The target is a putative restriction endonuclease domain-containing protein from Phyllobacteriaceae, or possibly one domain of it.

Target sequence: MTALTKPKRIEVGAFLEWAASQDAGRYELVDGKVVAMSPERSRHVDMKMHAWEMLRNAVRDAGLPCFVKGDGMSVTIDEHNSRQPDVSIQCSAVDPEAMVLDEPLLVVEVVSPSSGRSDTGTKVAEYFRIPSIRHYLIIDPYGKLVVRMSRKEEHGAIETSILASGVALFDPPGFSIDVDQLLNA

Starting design, a 71-residue minibinder: MDEEEEDEEIEAIIEMLQELMQQLEEQMFQLMEKRKNPDDDEDEDSLFRELLKEFQKMVEKKEEKFDRRKR

A model of the two together, with the target as the first chain:
């Protein structure tokens, strides 16, 4: 039971209305607290855009009816948590006016050694609470590794792979990525 | 959510995190065995170590919450 003197946790619905009214800035909701997203270094932005391009091309080349988004769109974890992945894939329709991806299938986080905060592990538990999620990729372009966490179905076992080279298949929805090319932005 | 459902969710999260930690340790060990140049490996290990530390902390935190509720 929360004591009356403790700060109230902001609910995701109120957060989204507030964020939509802002003239500038990008925000996440973390345990009911609004967190502004920091500016990024040029190299980090390039790595995120490279991941986006690789994934978009892989989806297109496989003929899949999926949408690949860069950063800026939110995904809702629960009543008190909302995140903006670096890259997201959704294979169902996306409303052009939506701020939220409602059925993300795959999300990507690109990590950097210069990042001051690490909640990458917390995000593992968060993202897999989203029913549509099948894959979570953590890309470390400096360490030249990808950590992939995947499941075949909503309640299926999560399998972890550490990828440094070769071709990785993502099923669903059925596309492949050249890991060597992904890691060499 | 009633207390029984919350306890089952906490137990499921703990089990998931422990399985992920075990899988990460095995994958890291296999990658270390394949590398030709050990000096290149040290920078590549930081993500794995950070994830393992985060998972361990999350397990410990949820176990503490779970134990308090059993009292």
């Amino acid at each position: 039971m929360t004591a009356l003197t403790k700060p109230k946790r902001i609910e995701v619905g109120a957060f989204l209305e507030w964020a939509a009214s802002q003239d500038a800035g990008r925000y996440e909701l973390v345990d009911g607290k609004v967190v502004a997203m920091s500016p990024e270094r040029s190299r980090h932005v390039d790595m995120k855009m490279h991941a986006w391009e690789m994934l978009r091309n892989a989806v297109r080349d496989a003929g899949l009816p999926c949408f690949v988004k860069g950063d800026g769109m939110s995904v809702t974890i629960d009543e008190h948590n909302s995140r903006q992945p670096d890259v997201s894939i959704q294979c169902s329709a996306v409303d052009p006016e939506a701020m939220v991806l409602d059925e993300p299938l795959l999300v990507v986080e690109v990590v950097s050694p210069s990042s001051g905060r690490s909640d990458t592990g917390t995000k593992v538990a968060e993202y897999f609470r989203i029913p549509s999620i099948r894959h979570y990729l953590i890309i470390d372009p400096y360490g030249k590794l990808v950590v992939r966490m995947s499941r075949k179905e909503e309640h299926g076992a999560i399998e972890t792979s550490i990828l440094a080279s070769g071709v990785a298949l993502f099923d669903p929805p059925g596309f492949s990525i050249d890991v060597d090319q992904l890691l060499n932005a | 959510m009633d207390e029984e459902e919350e306890d089952e969710e906490i137990e499921a999260i703990i089990e998931m995190l422990q399985e992920l930690m075990q899988q990460l340790e095995e994958q890291m060990f296999q990658l270390m065995e394949k590398r030709k140049n050990p000096d290149d490996d040290e920078d590549e290990d930081s993500l794995f170590r950070e994830l393992l530390k985060e998972f361990q902390k999350m397990v410990e935190k949820k176990e503490e919450k779970f134990d308090r509720r059993k009292r």

The site combines a target helix, running from Asp119 to Arg129, with strands that present the hydrophobic Ile138, Leu145, Val147, Met149 and Ile162. The binder lays two helices across this surface. All structures are models, and whether a swap strengthens, weakens or maintains binding is decided by computation, not measurement. Each mutant is built on, and compared with, the best design so far, called the working design.

## Mutant 1

The aspartate 43 to phenylalanine swap greatly enhances predicted affinity. Asp43 only grazes target Gly143, whereas Phe43 lies against target Lys144, Leu145 and Ala164. Binder Met28 and Leu31 also gain contacts, although binder Phe48 leaves target Leu145. An aromatic ring probably suits this largely nonpolar patch better than a carboxylate, which is costly to strip of water. This mutant becomes the working design.

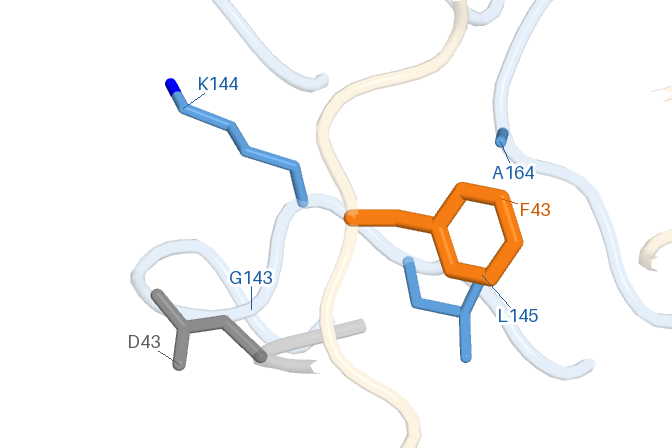
Aspartate 43 (gray) to phenylalanine (orange), with target Gly143, Lys144, Leu145 and Ala164 in blue and the old binder laid onto the new pose. Throughout, dashed lines are the polar contacts of just the one model drawn; the text follows the consensus of the predictions, so the two can differ.

## Mutant 2

In this binder, glutamate 50 to phenylalanine severely impairs modelled binding. Glu50 has no stable target contact, yet the mutant cannot be placed reliably. The contacts do not explain the loss.

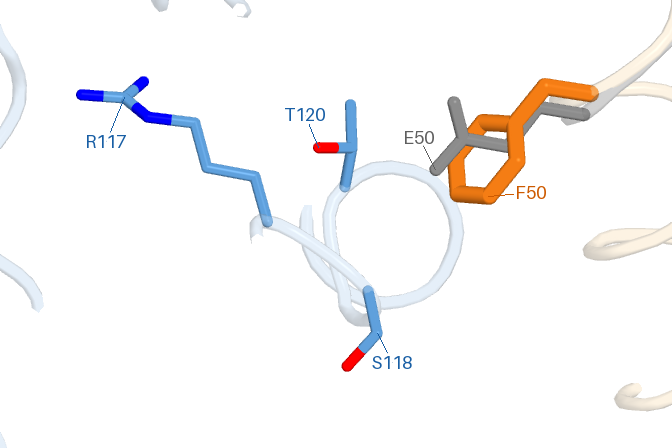
Glutamate 50 to phenylalanine, with target Arg117, Ser118 and Thr120.

## Mutant 3

When glutamate 44 to leucine is introduced, predicted binding is essentially unchanged. A backbone hydrogen bond with target Gly143 gives way to packing against target Leu145 and Ile162. The binder shifts, reaching target Phe128 while losing some contacts with target Thr160. Gains and losses appear to cancel, and the swap is set aside.

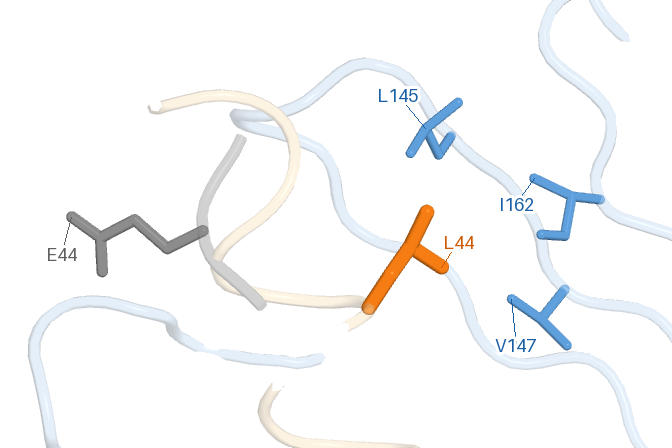
Glutamate 44 to leucine, with target Leu145, Val147 and Ile162.

## Mutant 4

After methionine 16 to leucine, computed affinity is sharply reduced. Met16 rests on target Ala125 and Ile158, and the mutant finds no dependable binding mode. Both side chains are hydrophobic, so methionine's reach and flexibility may be what matters.

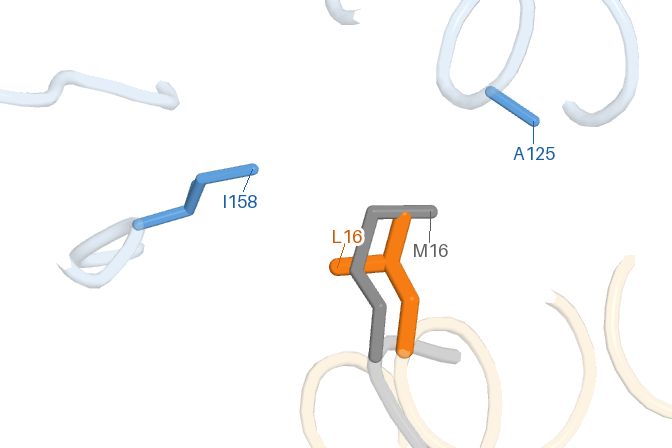
Methionine 16 to leucine, with target Ala125 and Ile158.

## Mutant 5

Modelling places glutamine 23 to threonine, glutamate 44 to leucine and glutamate 54 to glutamine, together, far below the working design. The mutant's placement is uncertain. Beforehand, Gln23 hydrogen-bonds to the target backbone at Ile158 and Thr160, and Glu54 does so at Thr120 and Gly121. Threonine may be too short to replace Gln23, but that swap is not tested alone.

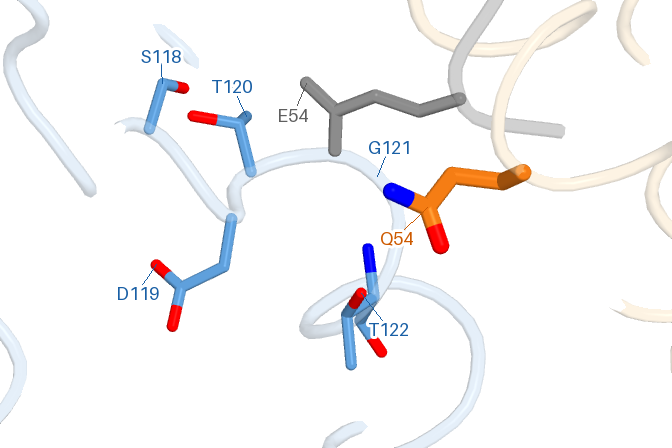
Glutamate 54 to glutamine, overlaid on the earlier pose, with target Ser118 through Thr122.

## Mutant 6

Combining lysine 34 to glutamate, glutamate 54 to glutamine and methionine 58 to isoleucine reduces predicted affinity. Position 34 stays off the interface, Gln54 keeps the backbone hydrogen bonds and adds one to target Arg117, and Ile58 retains target Gly121 and Thr122. Position 54 loses its packing on target Thr120, but the contacts offer no clear cause.

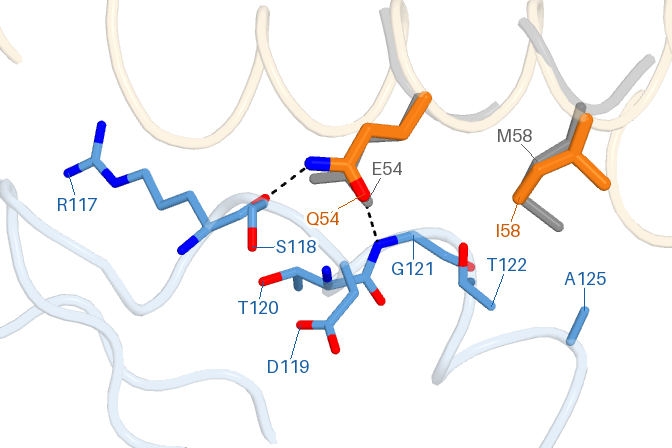
Glutamate 54 to glutamine and methionine 58 to isoleucine, with target Arg117 through Thr122.

## Mutant 7

Glutamate 54 to serine is expected to impair binding severely, and no well-defined complex emerges. Serine is probably too short to reach the backbone of target Thr120 and Gly121, where the start of a helix offers amide groups well suited to a carboxylate.

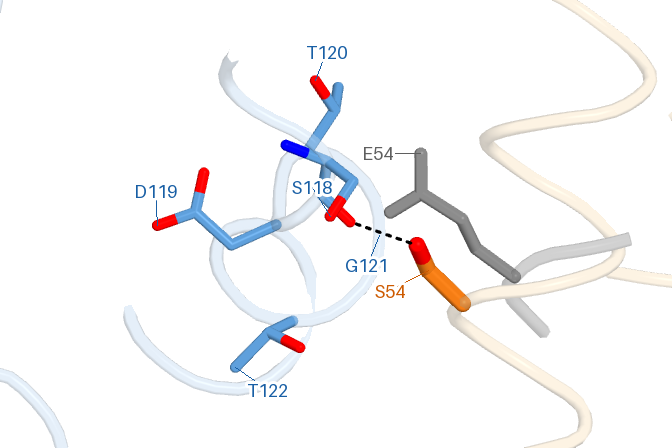
Glutamate 54 to serine, with target Ser118 through Thr122.

## Mutant 8

When glutamate 19 to asparagine, glutamate 44 to leucine and leucine 51 to methionine are introduced, predicted binding improves. Asn19 only brushes target Ile158, and Leu44 covers target Leu145 and Ile162. Position 51 trades target Thr120, Ile138 and Val147 for Gly121, Val124 and Met149. The binder shifts, bringing its Ile13 onto target Arg129 and its Met16 onto target Phe128.

Leu44 alone is neutral, so the gain seems to need at least one of its companions. All three swaps enter the working design.

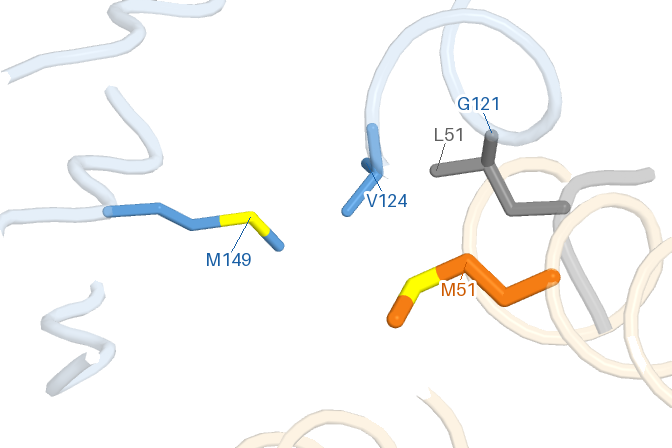
Leucine 51 to methionine, with target Gly121, Val124 and Met149.

## Mutant 9

After glutamate 9 to tryptophan, leucine 20 to phenylalanine and glutamate 42 to aspartate, computed affinity is much lower. Trp9 still touches target Arg129 but cannot form Glu9's salt bridge. Position 20 moves from target Ile158 to Met149 and Thr160, while position 42 remains unengaged. Either the lost charge pair or the bulkier Phe20 could be responsible.

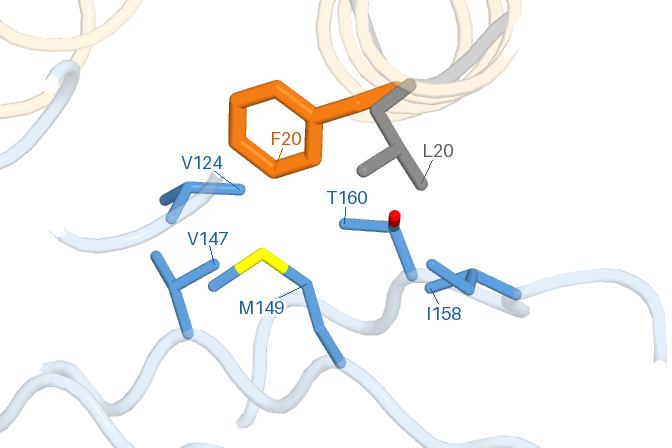
Leucine 20 to phenylalanine, with target Met149, Ile158 and Thr160.

## Mutant 10

Prediction puts phenylalanine 43 to tyrosine far below the working design. In the shifted pose, Phe43 sits among target Val111, Ile138, Asp140 and Val147, whereas the mutant has no convincing fit. This mostly hydrophobic pocket may lack the room or the hydrogen-bond geometry for an added hydroxyl.

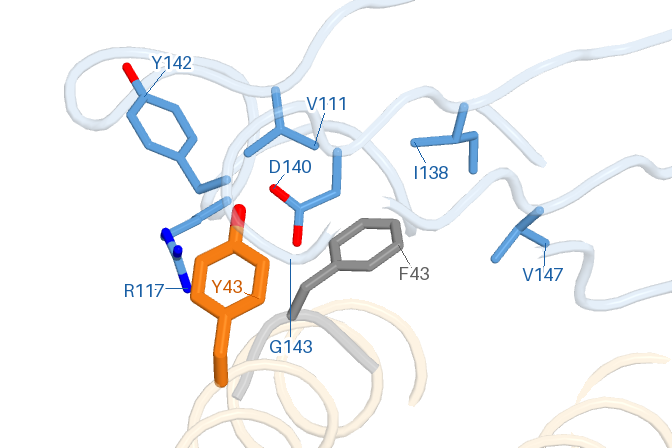
Phenylalanine 43 to tyrosine, overlaid on the earlier pose, with target Val111, Ile138, Asp140 and Val147.

## Mutant 11

Together, isoleucine 13 to leucine, leucine 31 to phenylalanine and arginine 35 to glutamate reduce predicted affinity. The binder adopts a different pose. Position 13 loses target Arg129, while positions 31 and 35 leave target Leu145 and end up near that arginine. The rearrangement cannot be assigned to any one swap.

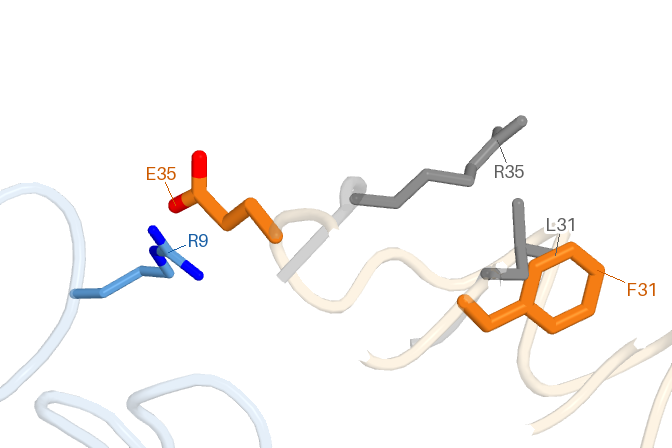
Arginine 35 to glutamate and leucine 31 to phenylalanine, with target Arg9.

## Mutant 12

Introduced jointly, leucine 20 to aspartate, phenylalanine 43 to aspartate and arginine 71 to asparagine greatly impair modelled binding. No reliable complex results. Placing carboxylates against target Ile158 and in the pocket around target Ile138 is the likely cost, since Arg71 has no lasting contact to lose.

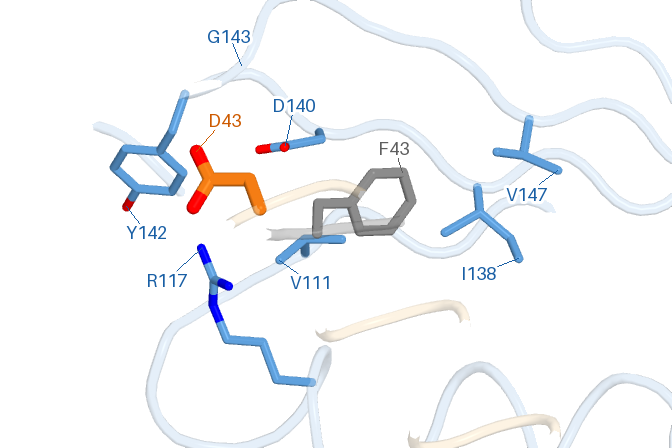
Phenylalanine 43 to aspartate, overlaid on the earlier pose, with target Val111, Ile138, Asp140 and Val147.

## Mutant 13

When arginine 35 to methionine is introduced, predicted binding is greatly weakened. Arg35 hydrogen-bonds to the backbone of target Gly143 and leans on target Leu145, and Met35 does neither. Binder Glu50, which by now bonds to the backbone of target Thr120 and Gly121, also loses that hold, suggesting an effect that spreads across the interface.

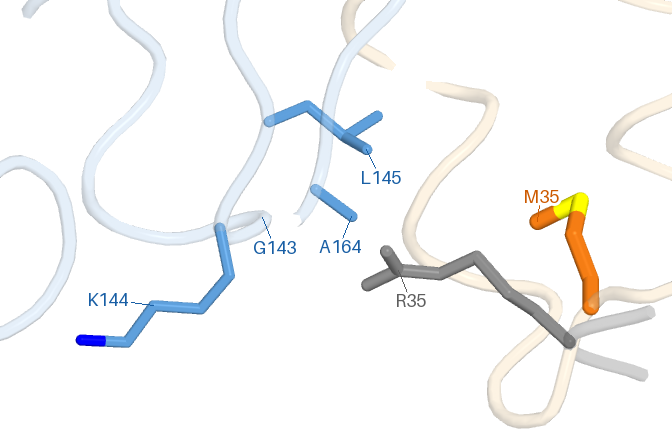
Arginine 35 to methionine, with target Gly143, Lys144, Leu145 and Ala164.

## Mutant 14

After glutamate 9 to leucine, glutamate 54 to lysine and arginine 68 to glutamine, expected affinity falls steeply, and the binder's position is unresolved. Beforehand, Glu54 only skims target Thr122 and Ala125, and Arg68 has no steady partner. Loss of the Glu9 salt bridge to target Arg129 is plausible as a cause, as in mutant 9, though the charge reversal at 54 may contribute.

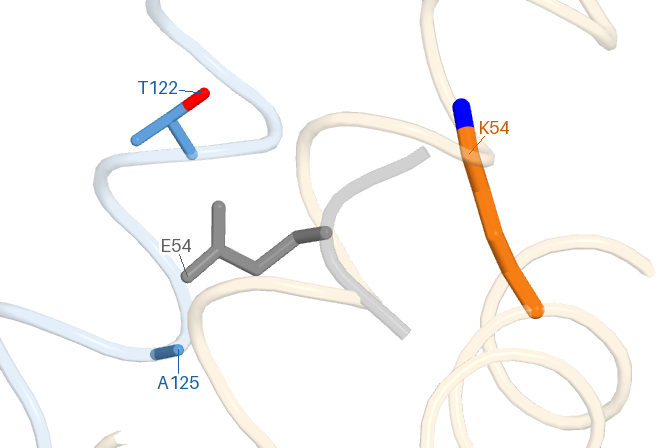
Glutamate 54 to lysine, overlaid on the earlier pose, with target Thr122 and Ala125.

## Mutant 15

Modelling places aspartate 40 to proline above the working design. Neither residue engages the target from this loop between the binder's helices. Nearby, binder Asp41 now meets target Leu145, although it also nears the like charge of target Asp140, and binder Arg35 loses its hydrogen bond. The contacts give no clear explanation, but proline may stiffen the loop in a useful shape. The swap is carried forward.

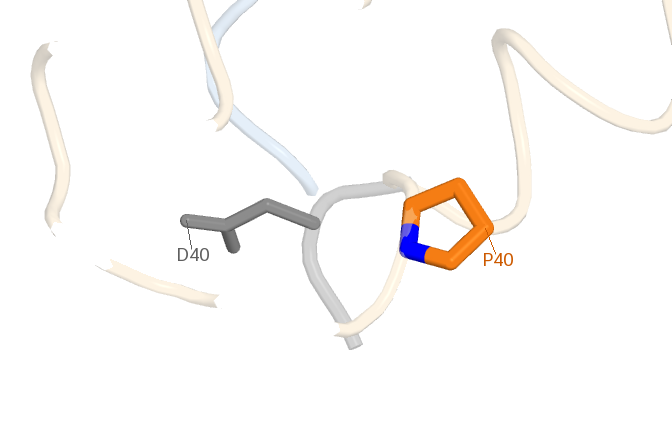
Aspartate 40 to proline, with no target residue near enough to draw.

## Mutant 16

The combination of methionine 16 to leucine, leucine 31 to phenylalanine and glutamate 54 to glutamine reduces predicted affinity. Leu16 keeps target Ala125 and Ile158 but misses Phe128, and Gln54 loosens from target Thr122. Phe31 adds target Ile162 and Ala164, while binder Gln27 loses its hydrogen bonds to the target backbone. The extra packing apparently fails to offset these losses.

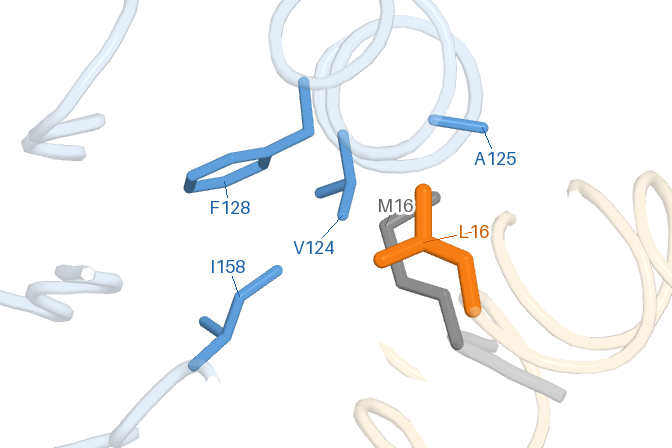
Methionine 16 to leucine, with target Val124, Ala125, Phe128 and Ile158.

## Mutant 17

Leucine 20 to lysine, aspartate 41 to glutamate and leucine 47 to phenylalanine together severely impair computed binding, leaving no trustworthy pose. Lys20 would bring a charge to target Ile158, and Phe47 may crowd target Thr120, Ile138 and Val147, where leucine fits. Glu41 would retain the negative charge near target Asp140. These effects cannot be separated.

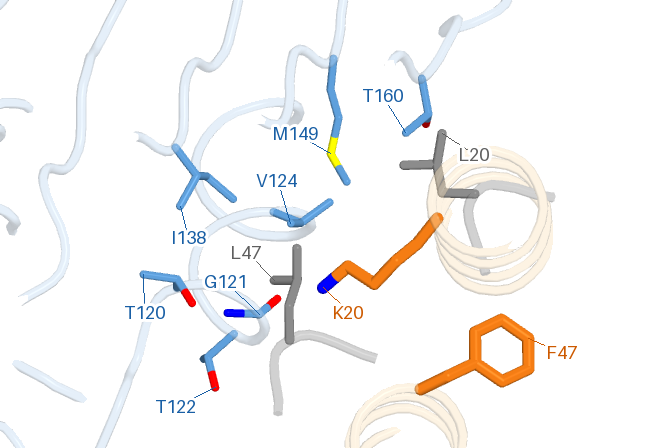
Leucine 47 to phenylalanine and leucine 20 to lysine, overlaid on the earlier pose, with target Thr120, Val124, Ile138 and Met149.

## Final design and target preferences

Mutant 15 is the best design overall, with a confidently modelled interface and predicted binding far above the start. It carries Asn19, Pro40, Phe43, Leu44 and Met51.

Final sequence: MDEEEEDEEIEAIIEMLQNLMQQLEEQMFQLMEKRKNPDPDEFLDSLFREMLKEFQKMVEKKEEKFDRRKR

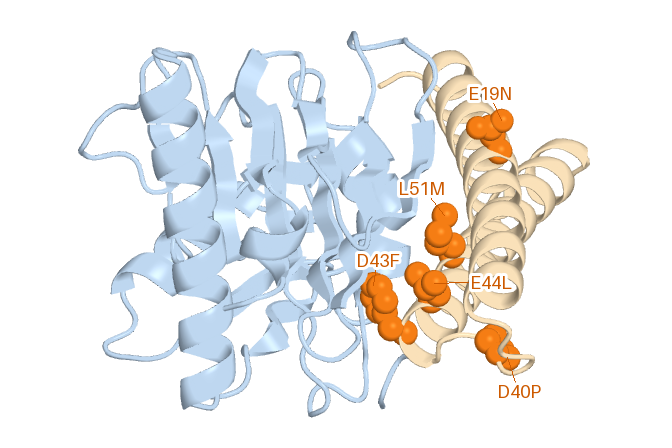
The final complex, with the target pale blue, the binder pale orange and side chains that differ from the start as orange spheres.

The predictions favor a hydrophobic centre on the binder. The clearest preference is for Phe43, which finishes against target Val111, Ile138, Asp140 and Val147. Binder Leu24, Leu31, Leu44, Leu47 and Met51 cover the target strands, Leu20 meets target Ile158, and the flexible Met16 spans target Ala125, Phe128 and Ile158.

Around this centre, the favored designs keep long polar side chains. Binder Glu9 pairs with target Arg129, Gln23 and Gln27 bond to the target backbone between Ile158 and Ile162, and a glutamate, first Glu54 and finally Glu50, bonds to target Thr120 and Gly121. The models also prefer arginine to methionine at binder position 35, and proline to aspartate at 40.

Single swaps argue against tyrosine or aspartate at 43 and, in the earlier pose, against leucine at 16, phenylalanine at 50 and serine at 54. Combined swaps suggest, less firmly, avoiding a charge at 20, extra bulk at 47 and removal of the acid at 9.